User: The target is a carph-isopro domain-containing protein from Sphingomonadaceae, possibly just one domain of it, and the binder is a nanobody.

Target: MSIRAVITECGGITALSRELGHRNPSTVQGWWDRETIPARWQRAVLAVCIKLGVKVDPLDLMPEEQAA

Starting nanobody: QVQLQESGGGLVMTGGSLRLSCAVSGRTDSIKSYAWFRQAPGKEREFVSGMILIYDLPYSADSVKDRFTISRDKTKNTVYLQMNSLKPEDTAVYYCAAQIRVMVSEVHKPSGYDYWGQGTQVTVSS

The predicted pose of the binder on its target:
């Protein structure tokens, strides 16, 4: 599952930004554009995924190298 | 492969506390999550608390989230459930379970777990 698909499952850029407590969507928009969630945010994004009960493997949040 | 053994159950008064332990042995490097489930007589096994190991991320059922805390000691290969402010409706057999492949949508379901302990009884009296 791609990073864009993960963001979509969490309700999209704006909704995920709100769940994470961000003031505006620009941070999550950047993750969408670069298709990467920074390591320091991966735990918080996973917590949102669990709260929402979405179909995500935690390894989908990681770069392929980090996941291996 | 993986063996789980619960301990620490017993009888406790309403409002009391209890800490359950789950000793984990075998091929523990394959485990990606742990969870506690419980089953009261005549009811289905239900999710209590879990932890996704890659981020040490705990999560709990809404009914217990302010009273129960899951944790682990990596050096002892042991998973814990601290239960505070216990109520009669918490009376059940408590099971430790382990998952070798995580799908977040399945972490609350017994069918998502690969290995199970035999259970430990917790009885909360009024």
């Amino acid at each position: 599952m791609s990073i864009r698909a993960v963001i979509t499952e969490c309700g999209g850029i704006t909704a995920l930004s709100r769940e994470l407590g961000h003031r505006n969507p620009s941070t999550v928009q950047g993750w969408w554009d670069r298709e990467t969630i920074p390591a320091r945010w991966q735990r918080a994004v996973l917590a949102v995924c669990i709260k929402l009960g979405v179909k995500v493997d935690p390894l989908d949040l990681m770069p392929e190298e980090q996941a291996a | 492969q993986v063996q789980l053994q619960e301990s620490g159950g017993g009888l406790v008064m309403t409002g009391g506390s209890l800490r359950l332990s789950c000793a984990v042995s075998g091929r523990t490097d394959s485990i990606k999550s742990y969870a506690w489930f419980r089953q009261a007589p005549g009811k289905e096994r239900e999710f209590v608390s879990g932890m996704i190991l890659i981020y040490d991320l705990p999560y709990s059922a809404d009914s217990v989230k302010d009273r129960f805390t899951i944790s682990r000691d990596k050096t002892k290969n042991t998973v814990y459930l601290q239960m505070n402010s216990l109520k009669p409706e918490d009376t059940a057999v408590y099971y430790c379970a382990a998952q070798i492949r995580v799908m977040v949508s399945e972490v609350h379901k017994p069918s998502g777990y690969d290995y199970w302990g035999q259970g430990t009884q917790v009885t909360v009296s009024s």

Where is the site?

Advisor: It spans a helical stretch of the target from Gln42 to Ile50, the loop from Gly53 to Asp57, and Pro58 through Met62. The nanobody reaches it with CDR2 and CDR3. All structures and binding effects here are computed predictions rather than laboratory measurements. Numbering runs sequentially along each chain, and mutations are always in the nanobody.

User: Each round builds on the best design so far, the baseline. What does Val104Ile in CDR3 do?

Advisor: It is predicted to impair binding. Val104 sits against the target's Cys49, Ile50, Val56 and Pro58, sharing a backbone hydrogen bond with Val56. Isoleucine adds little bulk, yet the variant has no reliable pose, so the cause is unclear.

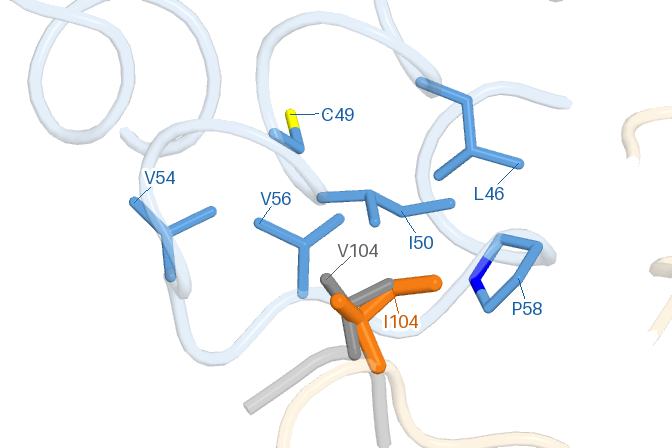
Val104Ile near target Cys49, Ile50 and Val56, with the old side chain gray, the new one orange and target residues blue. Throughout, dashed lines are the polar contacts of just the one model drawn; the text follows the consensus of the predictions, so the two can differ.

User: And Leu57Phe in CDR2?

Advisor: Predicted affinity is higher, making this the baseline. Both side chains touch the target's Arg43, Leu46, Ala47 and Ile50, but a flat ring may cover that largely nonpolar helix face better.

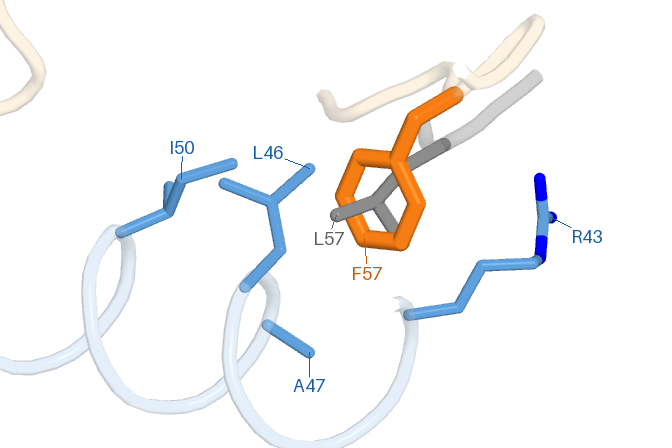
Leu57Phe beside target Arg43, Leu46, Ala47 and Ile50.

User: What about Tyr55Phe in CDR2 with Val102Trp in CDR3?

Advisor: The pair brings a large predicted loss, with no dependable pose. It removes the hydroxyl from Tyr55, which hydrogen-bonds to target Gln42, and puts a bulky ring where Val102 meets target Pro58. Either could contribute.

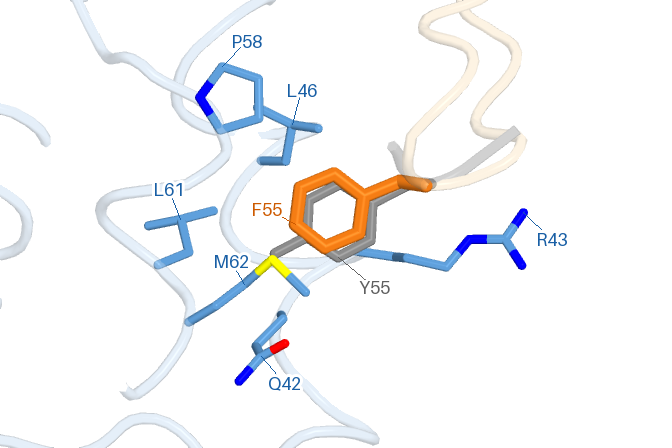
Tyr55Phe near target Gln42, Arg43 and Leu46.

User: And Tyr55Phe with Phe57Tyr?

Advisor: The modelled interface improves, and both enter the baseline. Phe55 gives up the hydrogen bond to target Gln42 and contact with Met62, but adds Leu61 and keeps its backbone bond to Arg43. Tyr57 retains target Leu46, Ala47 and Ile50 while leaving Arg43, and nanobody Ile52 loses target Ile50. Neither mutation can be credited alone, but Phe55 is tolerated here, casting suspicion on Trp102 in the previous round.

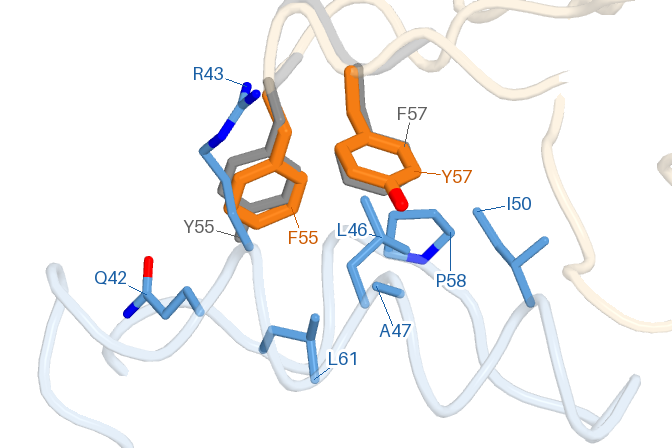
Tyr55Phe and Phe57Tyr along target Gln42, Leu46, Ile50 and Leu61.

User: How does Tyr57Ala fare with Ser105Asn in CDR3?

Advisor: Predicted affinity is far lower. Alanine only grazes target Leu46 and abandons Ala47 and Ile50. Asn105 keeps the backbone bond to target Val54 and adds packing there, so the missing ring is the likelier cause.

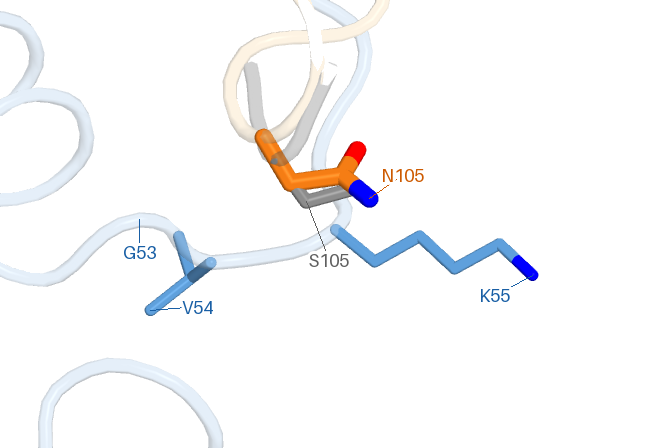
Ser105Asn beside target Gly53, Val54 and Lys55.

User: What does Val102Ile do alone?

Advisor: It underperforms in silico. Both residues rest on target Pro58, so the contacts do not explain the difference.

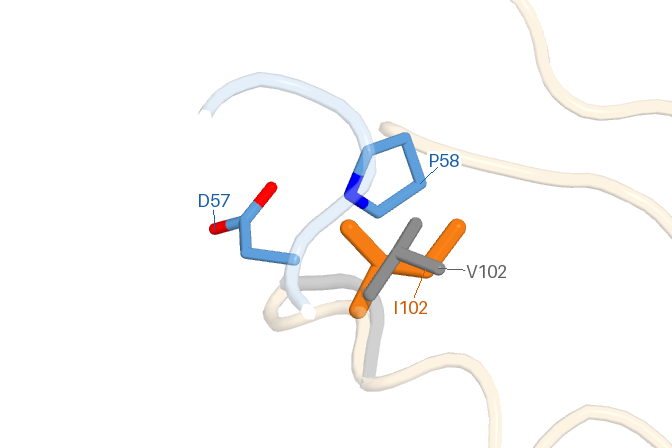
Val102Ile beside target Asp57 and Pro58.

User: And Phe55Trp?

Advisor: The modelled interface deteriorates sharply. Tryptophan still touches the target's Gln42, Arg43, Leu46 and Leu61 but loses Pro58. The backbone bonds from nanobody positions 55 and 56 to target Arg43 also vanish, suggesting that the larger ring displaces the loop.

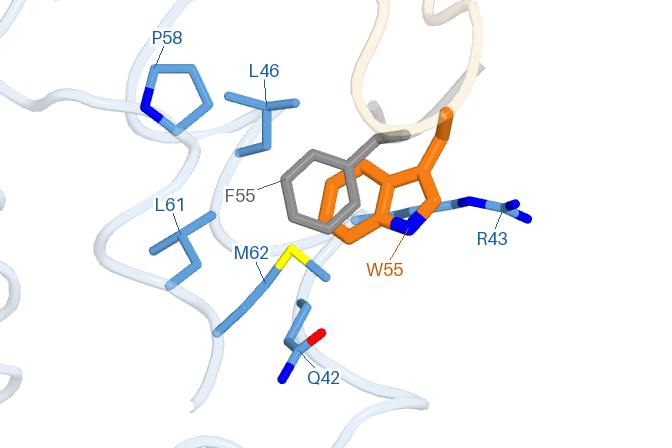
Phe55Trp among target Gln42, Arg43, Leu46 and Pro58.

User: What about Pro58Arg, at the nanobody's own proline in CDR2?

Advisor: That gives a predicted loss. The proline just brushes target Arg43, and arginine makes no lasting contact. Proline's rigidity may help shape CDR2, or the new positive charge may be unwelcome near Arg43.

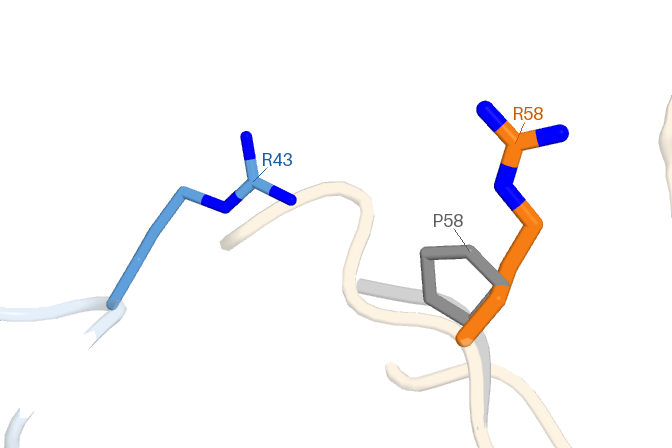
Nanobody Pro58Arg near target Arg43.

User: And Tyr59Ile in CDR2 with Val102Arg?

Advisor: Together they are predicted to impair binding severely, leaving no trustworthy pose. Tyr59's ring lies on target Ile50, while Val102 offers target Pro58 a small nonpolar partner. Losing the ring or introducing a long, charged chain could each be responsible.

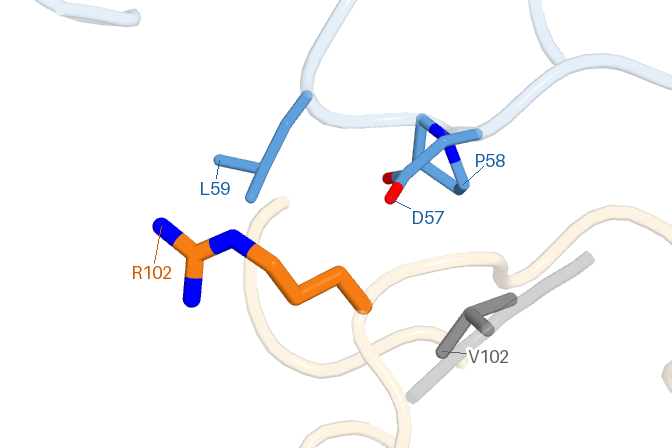
Val102Arg laid onto the earlier design's pose, near target Asp57, Pro58 and Leu59.

User: What happens with Asp56Lys in CDR2?

Advisor: Predicted affinity drops steeply, and no convincing pose emerges. Asp56 bonds to target Arg43 through backbone, which lysine could in principle preserve. Reversing the charge beside an arginine may cause repulsion, though.

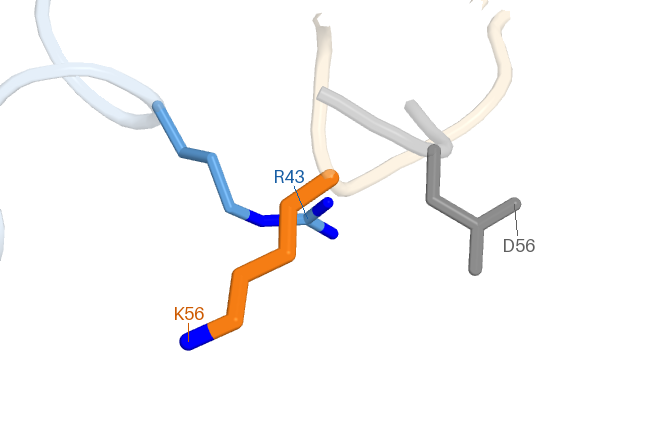
Asp56Lys laid onto the earlier design's pose, beside target Arg43.

User: And Asp29Ser in CDR1 with Met103Arg in CDR3?

Advisor: They underperform badly in silico. Position 29 has no stable target contact either way. Met103 lies against target Lys55 and Val56, whereas arginine merely skims Val56. Lost packing and a positive charge near Lys55 make Arg103 the likelier cause.

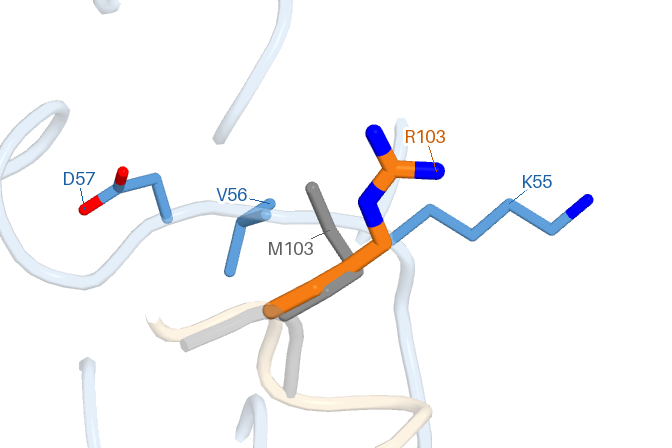
Met103Arg near target Lys55, Val56 and Asp57.

User: How about Phe55His with Val102Thr?

Advisor: The predicted loss is large, and the pose is unresolved. Both bring polar atoms to positions touching target Pro58, which plausibly prefers nonpolar neighbors, but their effects cannot be separated.

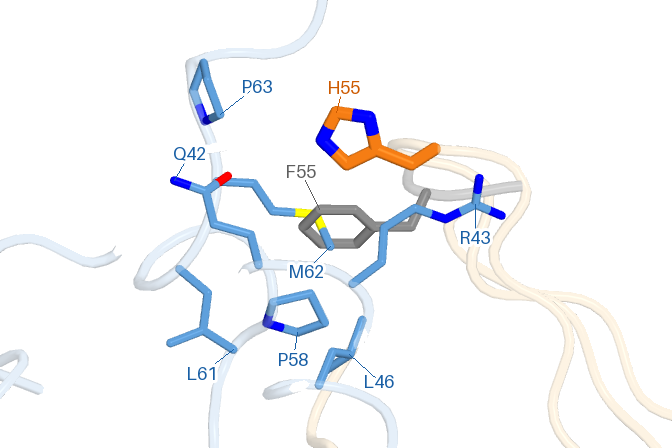
Phe55His among target Leu46, Pro58 and Leu61.

User: And Phe55Ala with Tyr59Trp?

Advisor: Predicted affinity is much lower, without a credible pose. Alanine probably leaves a gap between target Leu46, Pro58 and Leu61. Tryptophan's fit where Tyr59 meets target Ile50 cannot be judged independently.

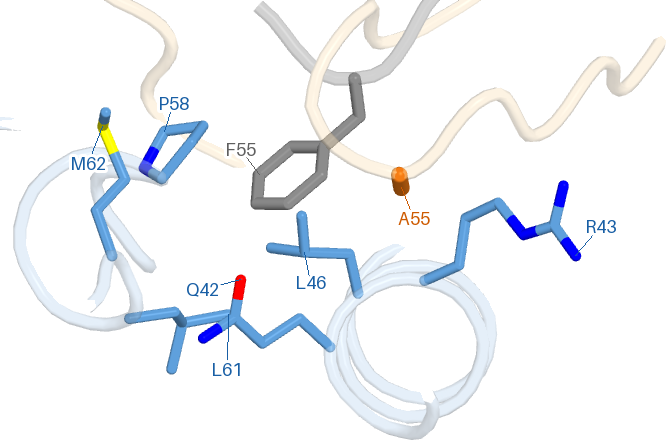
Phe55Ala near target Leu46, Pro58 and Leu61.

User: What do Phe55Leu and Ser105Asp do?

Advisor: The modelled interface deteriorates. Leucine keeps the target's Gln42, Arg43 and Leu46 and reaches Met62, but loses Pro58 and Leu61. Asp105 preserves the backbone bond to target Val54 and packs on Val54 and Lys55. Nanobody Tyr57 and Met103 gain target Arg43 and Asp57 respectively, yet these additions may not offset losing the ring.

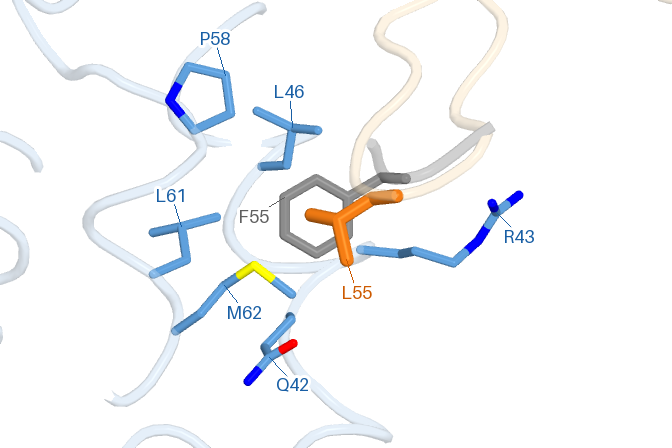
Phe55Leu among target Leu46, Pro58, Leu61 and Met62.

User: And Phe55Asp by itself?

Advisor: It is predicted to impair binding greatly, and no pose is well supported. Although target Arg43 is close, a short, charged side chain probably suits the nonpolar surface of Leu46, Pro58 and Leu61 poorly.

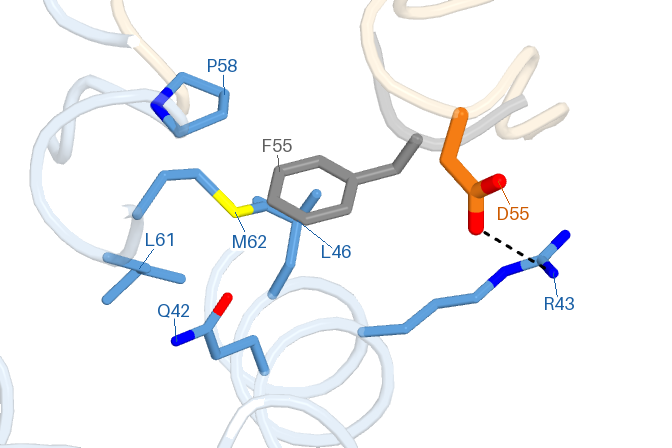
Phe55Asp near target Arg43, Leu46 and Leu61.

User: What about Asp29Ser with Val104Ile?

Advisor: This pair outperforms the baseline in silico and replaces it. Ser29 stays clear of the target. Ile104 keeps valine's contacts with target Cys49, Ile50, Val56 and Pro58, plus the backbone bond to Val56. It might fill that space better, but alone it gave a predicted loss in the starting design. The altered CDR2 or Ser29 may matter, and the contacts cannot tell which.

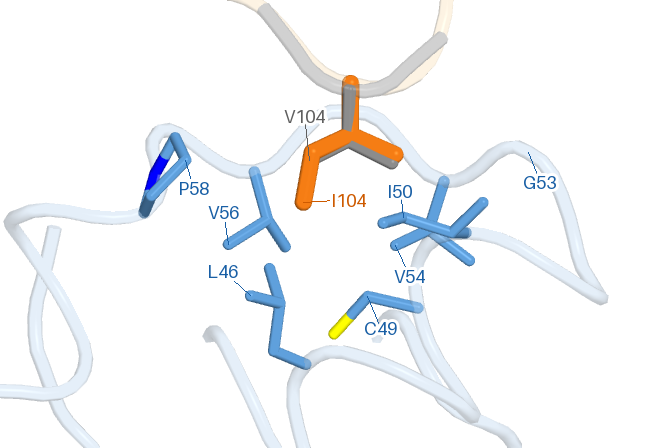
Val104Ile among target Cys49, Ile50, Val56 and Pro58.

User: And Ile54Tyr in CDR2 with Phe55Tyr?

Advisor: Predicted affinity is lower. Tyr54 touches target Leu59 and Met62, as isoleucine does. Tyr55 gains a hydrogen bond to the backbone of target Pro58 but loses Gln42 and Met62. The bond may not repay burying a hydroxyl, although Tyr54 could also be responsible.

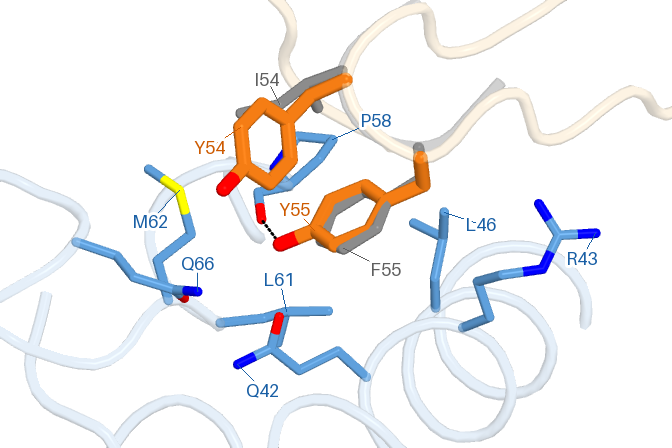
Ile54Tyr and Phe55Tyr near target Leu46, Pro58 and Met62.

User: Which design is best overall?

Advisor: The one carrying Asp29Ser, Tyr55Phe, Leu57Tyr (by way of phenylalanine) and Val104Ile. Its predicted binding is far better than the start's, with moderate confidence in the modelled interface.

Final nanobody: QVQLQESGGGLVMTGGSLRLSCAVSGRTSSIKSYAWFRQAPGKEREFVSGMILIFDYPYSADSVKDRFTISRDKTKNTVYLQMNSLKPEDTAVYYCAAQIRVMISEVHKPSGYDYWGQGTQVTVSS

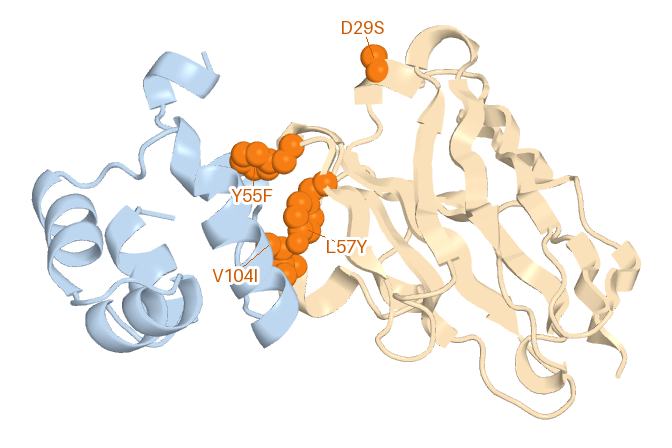
The final complex, with the target pale blue, the nanobody pale orange and side chains differing from the start as orange spheres.

User: What does this target want from a binder?

Advisor: The predictions favor nonpolar coverage held in place by backbone hydrogen bonds. In CDR2, they favor phenylalanine at 55, amid target Leu46, Pro58 and Leu61, and an aromatic ring at 57, over target Leu46, Ala47 and Ile50. Nanobody Ile52, Ile54 and Tyr59 extend that coverage, while Asp56 and the nanobody's Pro58 are worth keeping near target Arg43.

In CDR3, they favor a compact valine at 102, methionine at 103, and a branched nonpolar residue at 104, where the choice of isoleucine or valine appears to depend on context. The backbones of 104 and 105 pair with target Val56 and Val54.

The models argue against tryptophan or aspartate at 55, stripping the ring from 57, enlarging 102, and adding positive charge near target Arg43 or Lys55, though some of that evidence comes only from paired mutations.